# Mutating a minibinder against a bacterial DUF488 domain-containing protein

The binder covers a mixed surface on this bacterial DUF488 domain-containing protein. Helices contribute a patch of leucines and phenylalanines with aspartates beside it, while neighbouring loops add arginines, a proline and a tyrosine. The binder has 63 residues and meets this surface with two helices.

Target sequence: MPTLYTIGYERRPLSELIRLLQEAKVDAVIDVRLRNTSQLAGYTKRDDLAFLLSAGFGIAYEHHPELAPTPEILDAYIEGQEWPRYSARFVALLRERLAENVGRDILARYEAACLLCHEAAPERCHRRLVAEHWAAQTPELVIVHL

Starting binder sequence: QNEKEELEYEIKQVIDMIIIILQVLDKNPGGEMSKEHRERFKKRIIELKEELAEMLKKREELQ

Co-folded model of the target and the binder:
Amino acid sequence: MPTLYTIGYERRPLSELIRLLQEAKVDAVIDVRLRNTSQLAGYTKRDDLAFLLSAGFGIAYEHHPELAPTPEILDAYIEGQEWPRYSARFVALLRERLAENVGRDILARYEAACLLCHEAAPERCHRRLVAEHWAAQTPELVIVHL
Amino acid sequence: QNEKEELEYEIKQVIDMIIIILQVLDKNPGGEMSKEHRERFKKRIIELKEELAEMLKKREELQ
């Protein structure tokens, strides 16, 4: 039964992030942030995260900005657009971009991939919508939010 | 205010990164990690310490 993990780093020390990834035996982190050098990300990892995970812990790292909302979709949500409208716009974007093809490729390459974004909770995070979009195409996929 | 809180968060993240890199280097004293990767981690610690020093100075100025 394949498992897809998700994780957020908000208010979470890097040591805890690494511990959770290792306990779950994650073999690849799939960064679904629009920008992995964002100031809001602080030091949670421009090129450092990719190098630390791969060279330091043997965990592959891939950045997939095509799995992130566009600036327009994200800005509308930040400015107060309600979650149902944001999620509908983002799911339409995933469909338009054929995001399930990215999912098929990633799930074939890794035994335990983990989607990464900022938000601590998955309920109002695009990473959950990506995971659910992929699970719709892979019915046996189990989603675990770390 | 928000600027001070954000700075404190960034300081903690930099310190945490330095500690993690030191732990990685300690667990891999030689042979297991390429010499290039080890040197890159060592260089990164130096850069992070310099960044931390700047953040600590800014924190003092915000008090």

All structures and binding changes described here come from computation, not from experiments. Each mutant is made from, and compared with, the best design so far. Mutations are always in the binder, and target residues are marked as such.

## Mutant 1: F41K and E51D

Problem: On the binder's second helix, F41 rests against target F51, L52, A55 and G56, and E51 against target Y43. What do lysine and aspartate do in their places?

Solution: The pair is predicted to impair binding severely, and it is dropped. The binder has no reliable placement, so new contacts cannot be read. A charge on a hydrophobic patch is a plausible cause, but the two mutations are not separated.

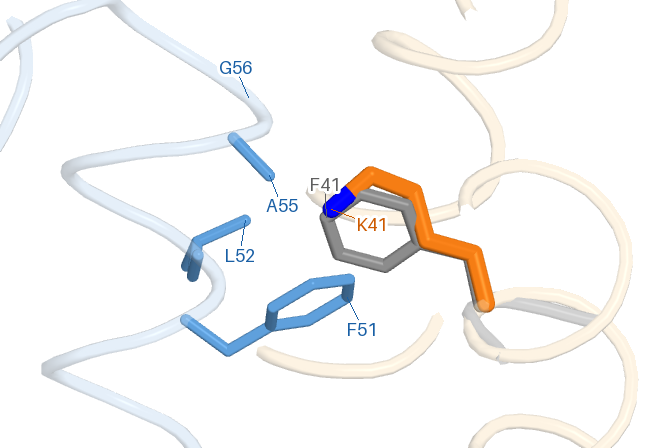
F41K laid onto the earlier design's pose near target F51, L52, A55 and G56, with the old side chain gray, the new one orange and target residues blue. Here and below, any dashes link polar atoms that lie close in one sampled model; the text follows the consensus of the predictions, so the two can differ.

## Mutant 2: E10H and E51T

Problem: E10, on the first helix, only grazes target Q39 and G42, while E51 lies against target Y43. What follows from replacing both glutamates?

Solution: Predicted binding is essentially unchanged, so the starting design stays. Neither new residue keeps a steady hold on the target, which suggests that the lost contacts contribute little.

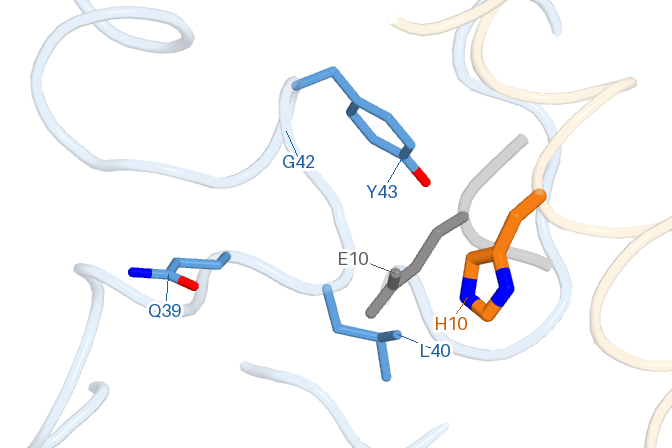
E10H with target Q39, L40, G42 and Y43.

## Mutant 3: M17Y

Problem: M17, on the first helix, touches target L14 and D48. How does an aromatic ring fare here?

Solution: M17Y is predicted to improve binding greatly and becomes the best design so far. Y17 keeps target L14, gives up D48 and reaches the loop residues G42 and Y43. Its broad, rigid ring probably fills the space between helix and loop better than flexible methionine does.

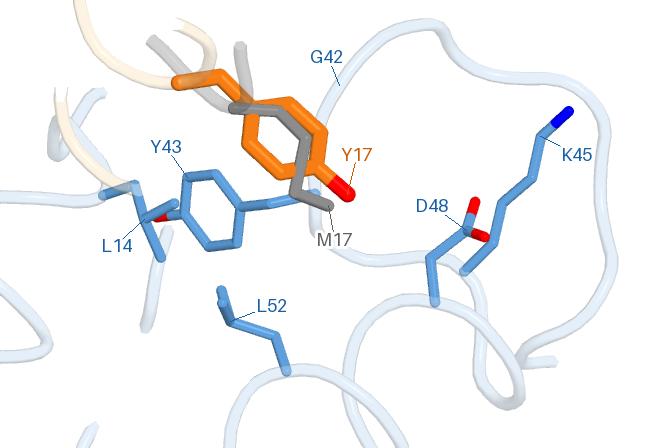
M17Y with target L14, G42, Y43, K45, D48 and L52.

## Mutant 4: D16Y

Problem: D16, on the first helix, hydrogen-bonds to the backbone of target L14 and S15, and also to the S15 side chain. What does tyrosine do here?

Solution: A large loss of binding is predicted, and D16 stays. The mutant finds no dependable pose. A small carboxylate is well suited to accepting hydrogen bonds from backbone NH groups at the start of a helix, and a bulky ring probably cannot reproduce that arrangement.

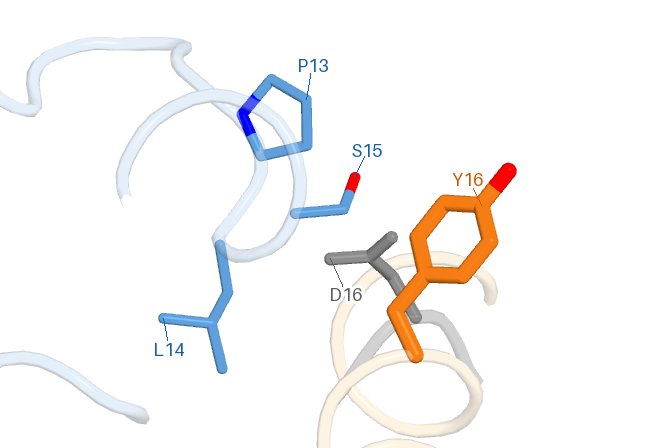
D16Y with target P13, L14 and S15.

## Mutant 5: H37N and I46V

Problem: On the second helix, H37 sits against target F51 and A55, while I46 has no lasting target contact. What happens when both shrink?

Solution: Binding is predicted to stay about level, and neither mutation is kept. N37 still touches both target residues and V46 remains off the interface, which may explain the tolerance.

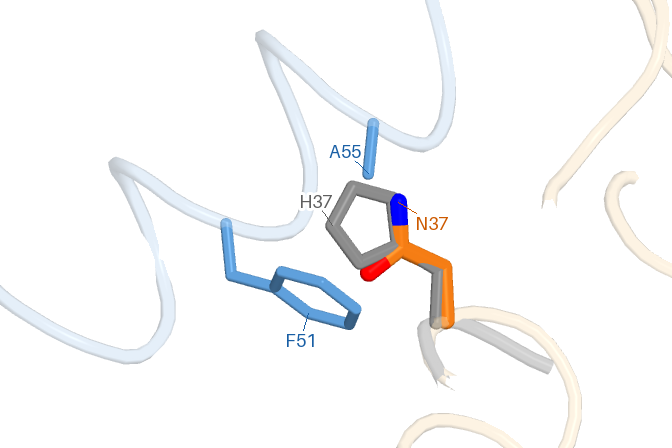
H37N with target F51 and A55.

## Mutant 6: E6N and F41Y

Problem: E6, on the first helix, forms a salt bridge with target R11, and F41 covers target F51, L52, A55 and G56. What comes of removing the charge and adding a hydroxyl to the ring?

Solution: Together they are predicted to impair binding strongly, and both are discarded. N6 loses the salt bridge and Y41 retains only target F51. A new hydrogen bond from binder R40 to the backbone of target D47 apparently does not compensate. Either loss could be responsible.

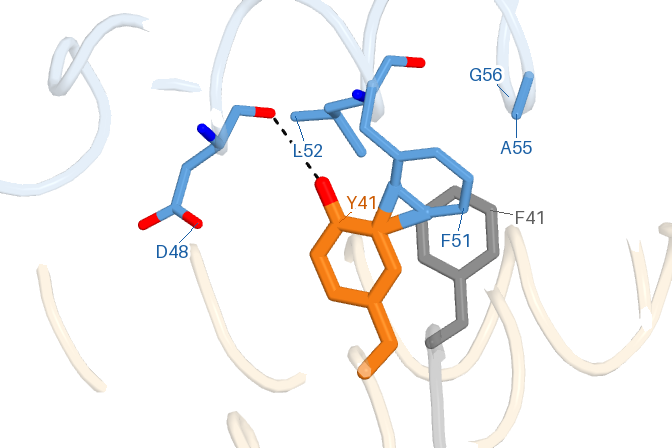
F41Y with target D48, F51, L52, A55 and G56.

## Mutant 7: Y17D

Problem: Y17 spans target L14, G42 and Y43. How does a short acidic side chain compare?

Solution: Y17D is predicted to impair binding sharply, so tyrosine stays. D17 still touches target L14 and Y43 but loses G42. It probably fills too little space and puts a charge among largely nonpolar neighbours.

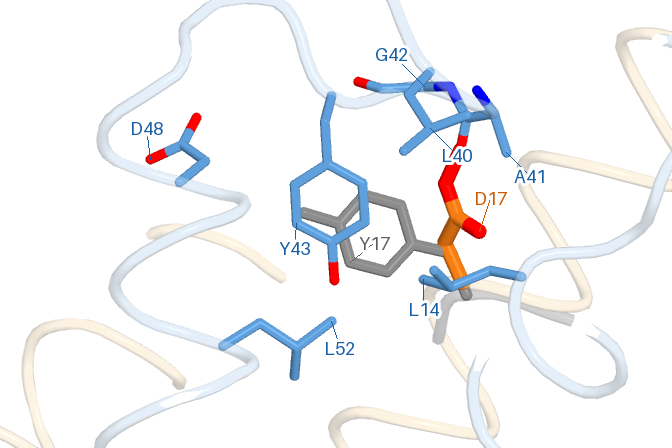
Y17D with target L14, L40, A41, G42, Y43, D48 and L52.

## Mutant 8: Y9E and V24I

Problem: On the first helix, Y9 lies along target R11 and hydrogen-bonds to the backbone of target R11 and R12. V24 meets target G56 and F57. What do glutamate and isoleucine change?

Solution: The prediction shows no real change in binding, and the pair is not adopted. E9 only brushes target R11, I24 keeps valine's partners, and binder Y17 gains target L52. The Y9 hydrogen bonds may be dispensable, though a gain elsewhere could mask their loss.

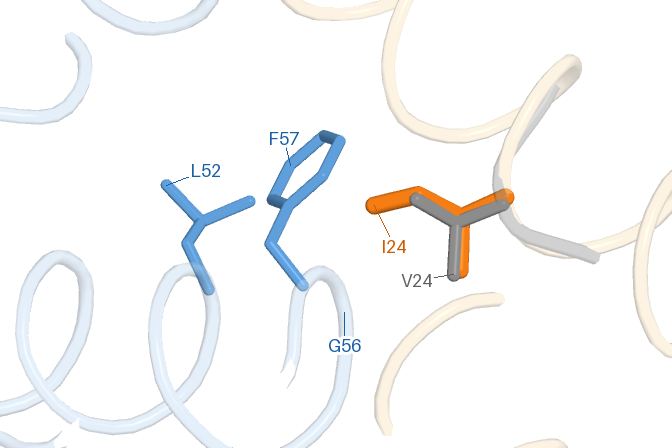
V24I with target L52, G56 and F57.

## Mutant 9: H37Y

Problem: H37 contacts target F51 and A55. What is the effect of a larger ring?

Solution: This mutation is predicted to impair binding heavily and is set aside. Y37 touches only target F51, binder F41 loses target G56, and binder R44 comes close to the like-charged target K45. The extra bulk seems to shift the second helix.

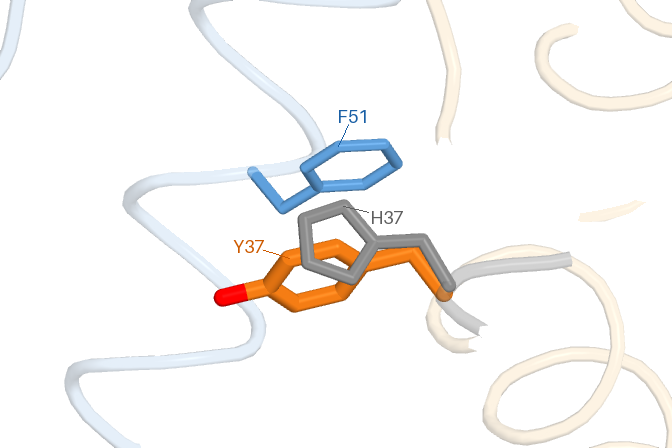
H37Y near target F51, with the old binder laid onto the new pose.

## Mutant 10: Q13I and V24Y

Problem: On the first helix, Q13 touches target P13, and V24 touches target G56 and F57. How do a branched residue and an aromatic one fare, respectively?

Solution: Predicted binding falls steeply, and neither is carried forward. I13 contacts target R11 and Y43 instead of P13. Y24 keeps valine's partners, but binder F41 loses target A55. The ring may crowd the patch, although Q13I could equally be the cause.

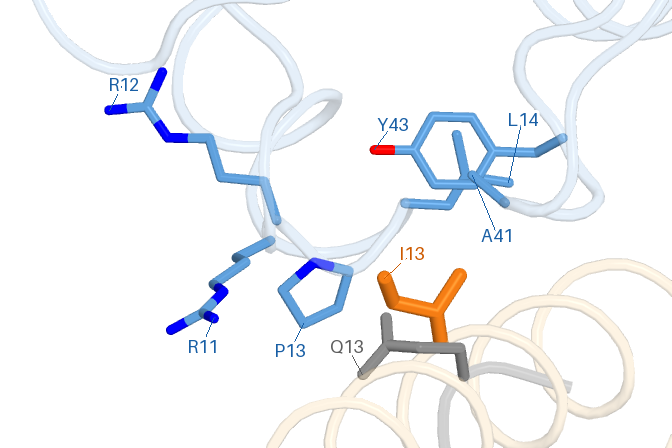
Q13I with target R11, R12, P13, L14, A41 and Y43.

## Mutant 11: F41I

Problem: F41 lies across target F51, L52, A55 and G56. What happens with an aliphatic side chain instead?

Solution: F41I is predicted to impair binding greatly, so F41 remains. I41 reaches only target F51, while binder Y17 loses target G42 and binder H37 loses target A55. Hydrophobicity alone appears insufficient without the ring's reach and flat shape.

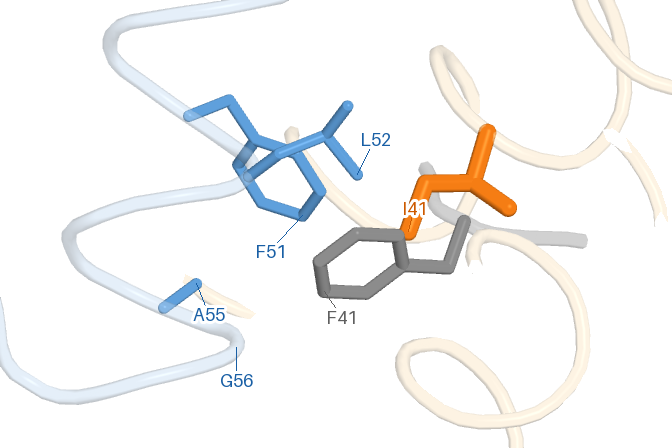
F41I with target F51, L52, A55 and G56.

## Mutant 12: F41Y

Problem: F41 has the same partners, target F51, L52, A55 and G56. What does an added hydroxyl do with no other mutation?

Solution: Even alone, it is predicted to impair binding severely and is rejected. Y41 holds target F51 and L52 but loses A55 and G56. The snug, nonpolar site probably has no room for a hydroxyl. This mutation could therefore account for the result of mutant 6, leaving the cost of E6N unknown.

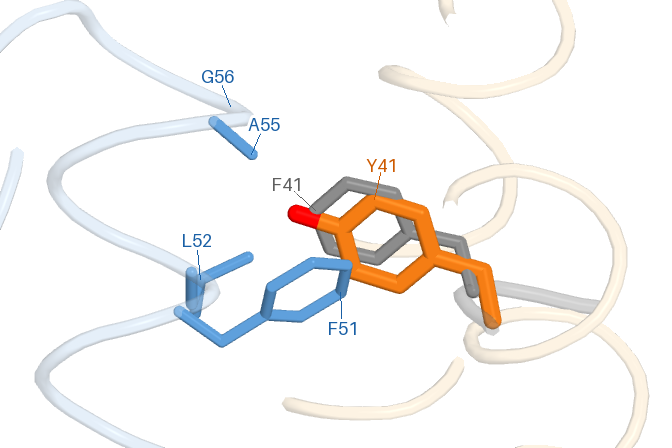
F41Y with target F51, L52, A55 and G56.

## Mutant 13: Q13M

Problem: Q13 rests on target P13. How does methionine, similar in length but nonpolar, compare?

Solution: Q13M is predicted to improve binding and joins Y17 in the best design so far. M13 keeps target P13 and adds R12. A flexible, unbranched chain likely suits the proline ring and the hydrocarbon part of arginine.

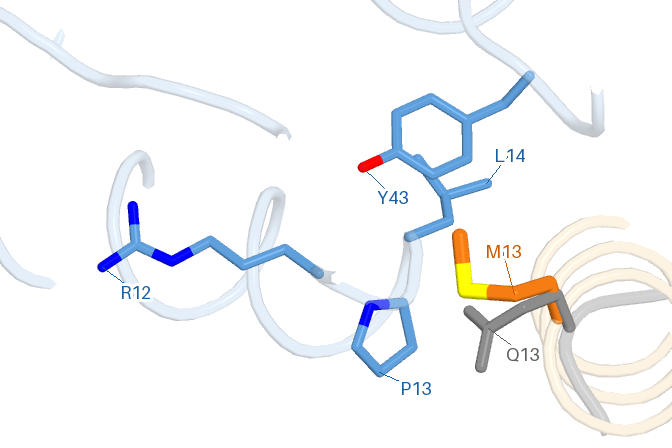
Q13M with target R12, P13, L14 and Y43.

## Mutant 14: H37N

Problem: H37 still meets target F51 and A55. What does asparagine do now, with M13 present and I46 unchanged?

Solution: Here it is predicted to impair binding strongly, and H37 stays. N37 loses target A55, and binder F41 loses target G56. Mutant 5 tolerates the same mutation, so its effect seems to depend on the rest of the binder. The contacts do not reveal why.

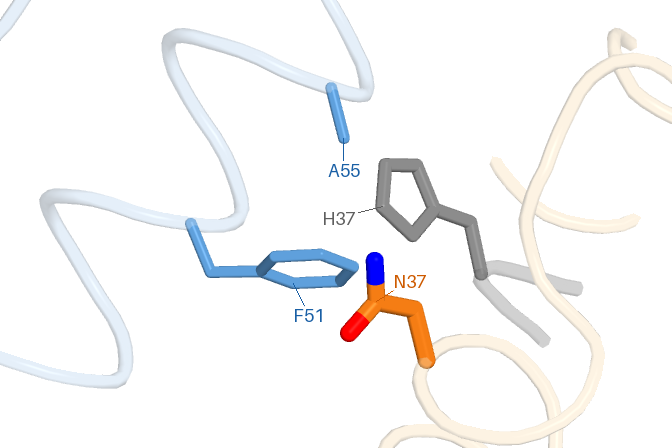
H37N with target F51 and A55.

## Mutant 15: Y9F and I20V

Problem: Y9 lies on target R11 and hydrogen-bonds to the backbone of target R11 and R12. I20, also on the first helix, touches target L14, S15 and F57. What follows from trimming both?

Solution: The pair is predicted to improve binding, and both enter the best design so far. F9 stays on target R11 without the hydrogen bonds, and V20 keeps isoleucine's partners. The smaller side chains may let the helix settle more comfortably, but the contacts show no clear gain, and neither mutation can be credited alone.

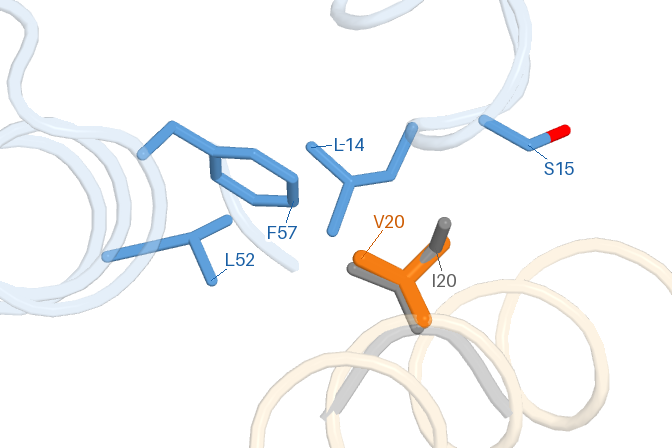
I20V with target L14, S15, L52 and F57.

## Mutant 16: V20I and R44Y

Problem: V20 touches target L14, S15 and F57, and R44, on the second helix, forms a salt bridge with target D48. What happens with isoleucine back and tyrosine in place of arginine?

Solution: Binding is predicted to suffer badly, and both mutations are dropped. I20 keeps the same partners. Y44 hydrogen-bonds to target D48 and leans on D48 and F51, but it cannot pair charges. Losing the salt bridge is a plausible cause, though V20I may share the cost.

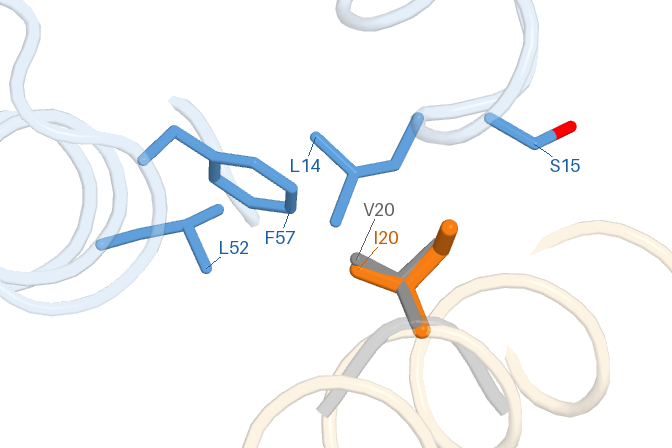
V20I with target L14, S15, L52 and F57.

## Mutant 17: V14T

Problem: Binder V14, on the first helix, touches target Y43 in the starting design but now has no persistent contact. What does polar threonine do here?

Solution: V14T is predicted to leave binding much as it is, and it is not kept. T14 also stays clear of the target, so this similarly sized residue probably has little to disturb.

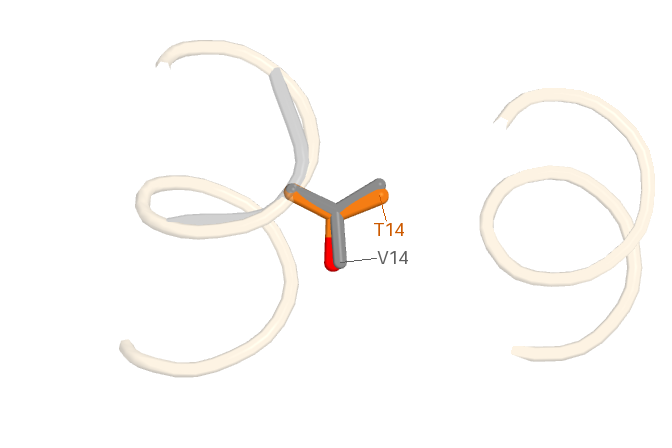
V14T, with no target residue close enough to be drawn.

## Mutant 18: V24I

Problem: V24 sits against target G56 and F57. What does one extra carbon do on its own?

Solution: No appreciable change in binding is predicted, so V24 stays. I24 has the same partners and, as in mutant 8, binder Y17 gains target L52. The site seems to accept either branched residue.

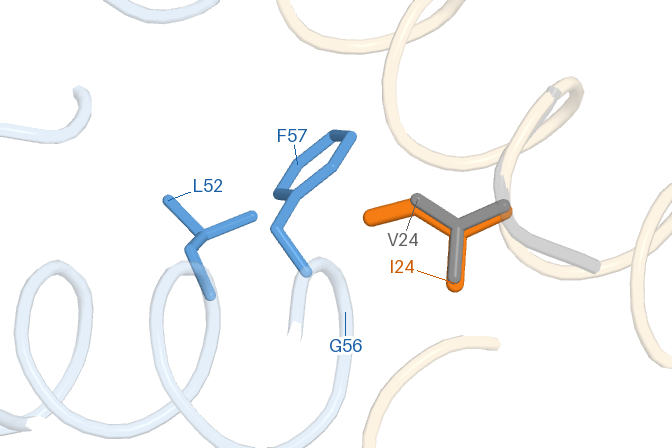
V24I with target L52, G56 and F57.

## What the predictions favor

The best design overall is mutant 15, which carries Y9F, Q13M, M17Y and I20V. Its interface is modelled with confidence, and it is predicted to bind far better than the starting design.

Final binder sequence: QNEKEELEFEIKMVIDYIIVILQVLDKNPGGEMSKEHRERFKKRIIELKEELAEMLKKREELQ

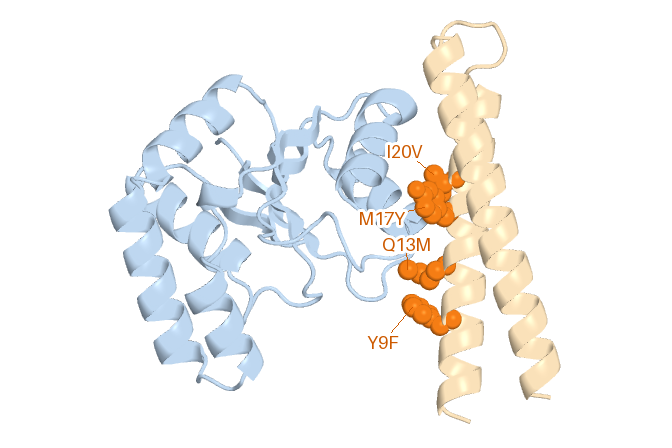
The whole final complex, with the target pale blue, the binder pale orange and side chains that differ from the start as orange spheres.

On the binder's first helix, the predictions favor tyrosine at 17 to span target L14, G42 and Y43, and aspartate at 16 to hydrogen-bond with target L14 and S15. Methionine at 13 suits target R12 and P13. Phenylalanine at 9, on target R11, and valine at 20, on target L14, S15 and F57, are favored as a pair. Position 24 takes valine or isoleucine against target G56 and F57.

On the second helix, they favor phenylalanine at 41 across target F51, L52, A55 and G56, with histidine at 37 beside it. The salt bridges from binder R44 to target D48 and from binder E6 to target R11 seem worth keeping, although neither is tested alone. Binder positions 10, 14 and 51 appear more forgiving.

The predictions argue against a short acid at binder position 17, a bulky ring at 16, and tyrosine or, depending on context, asparagine at 37. They also disfavor every replacement tried for F41, even ones as similar as tyrosine or as hydrophobic as isoleucine.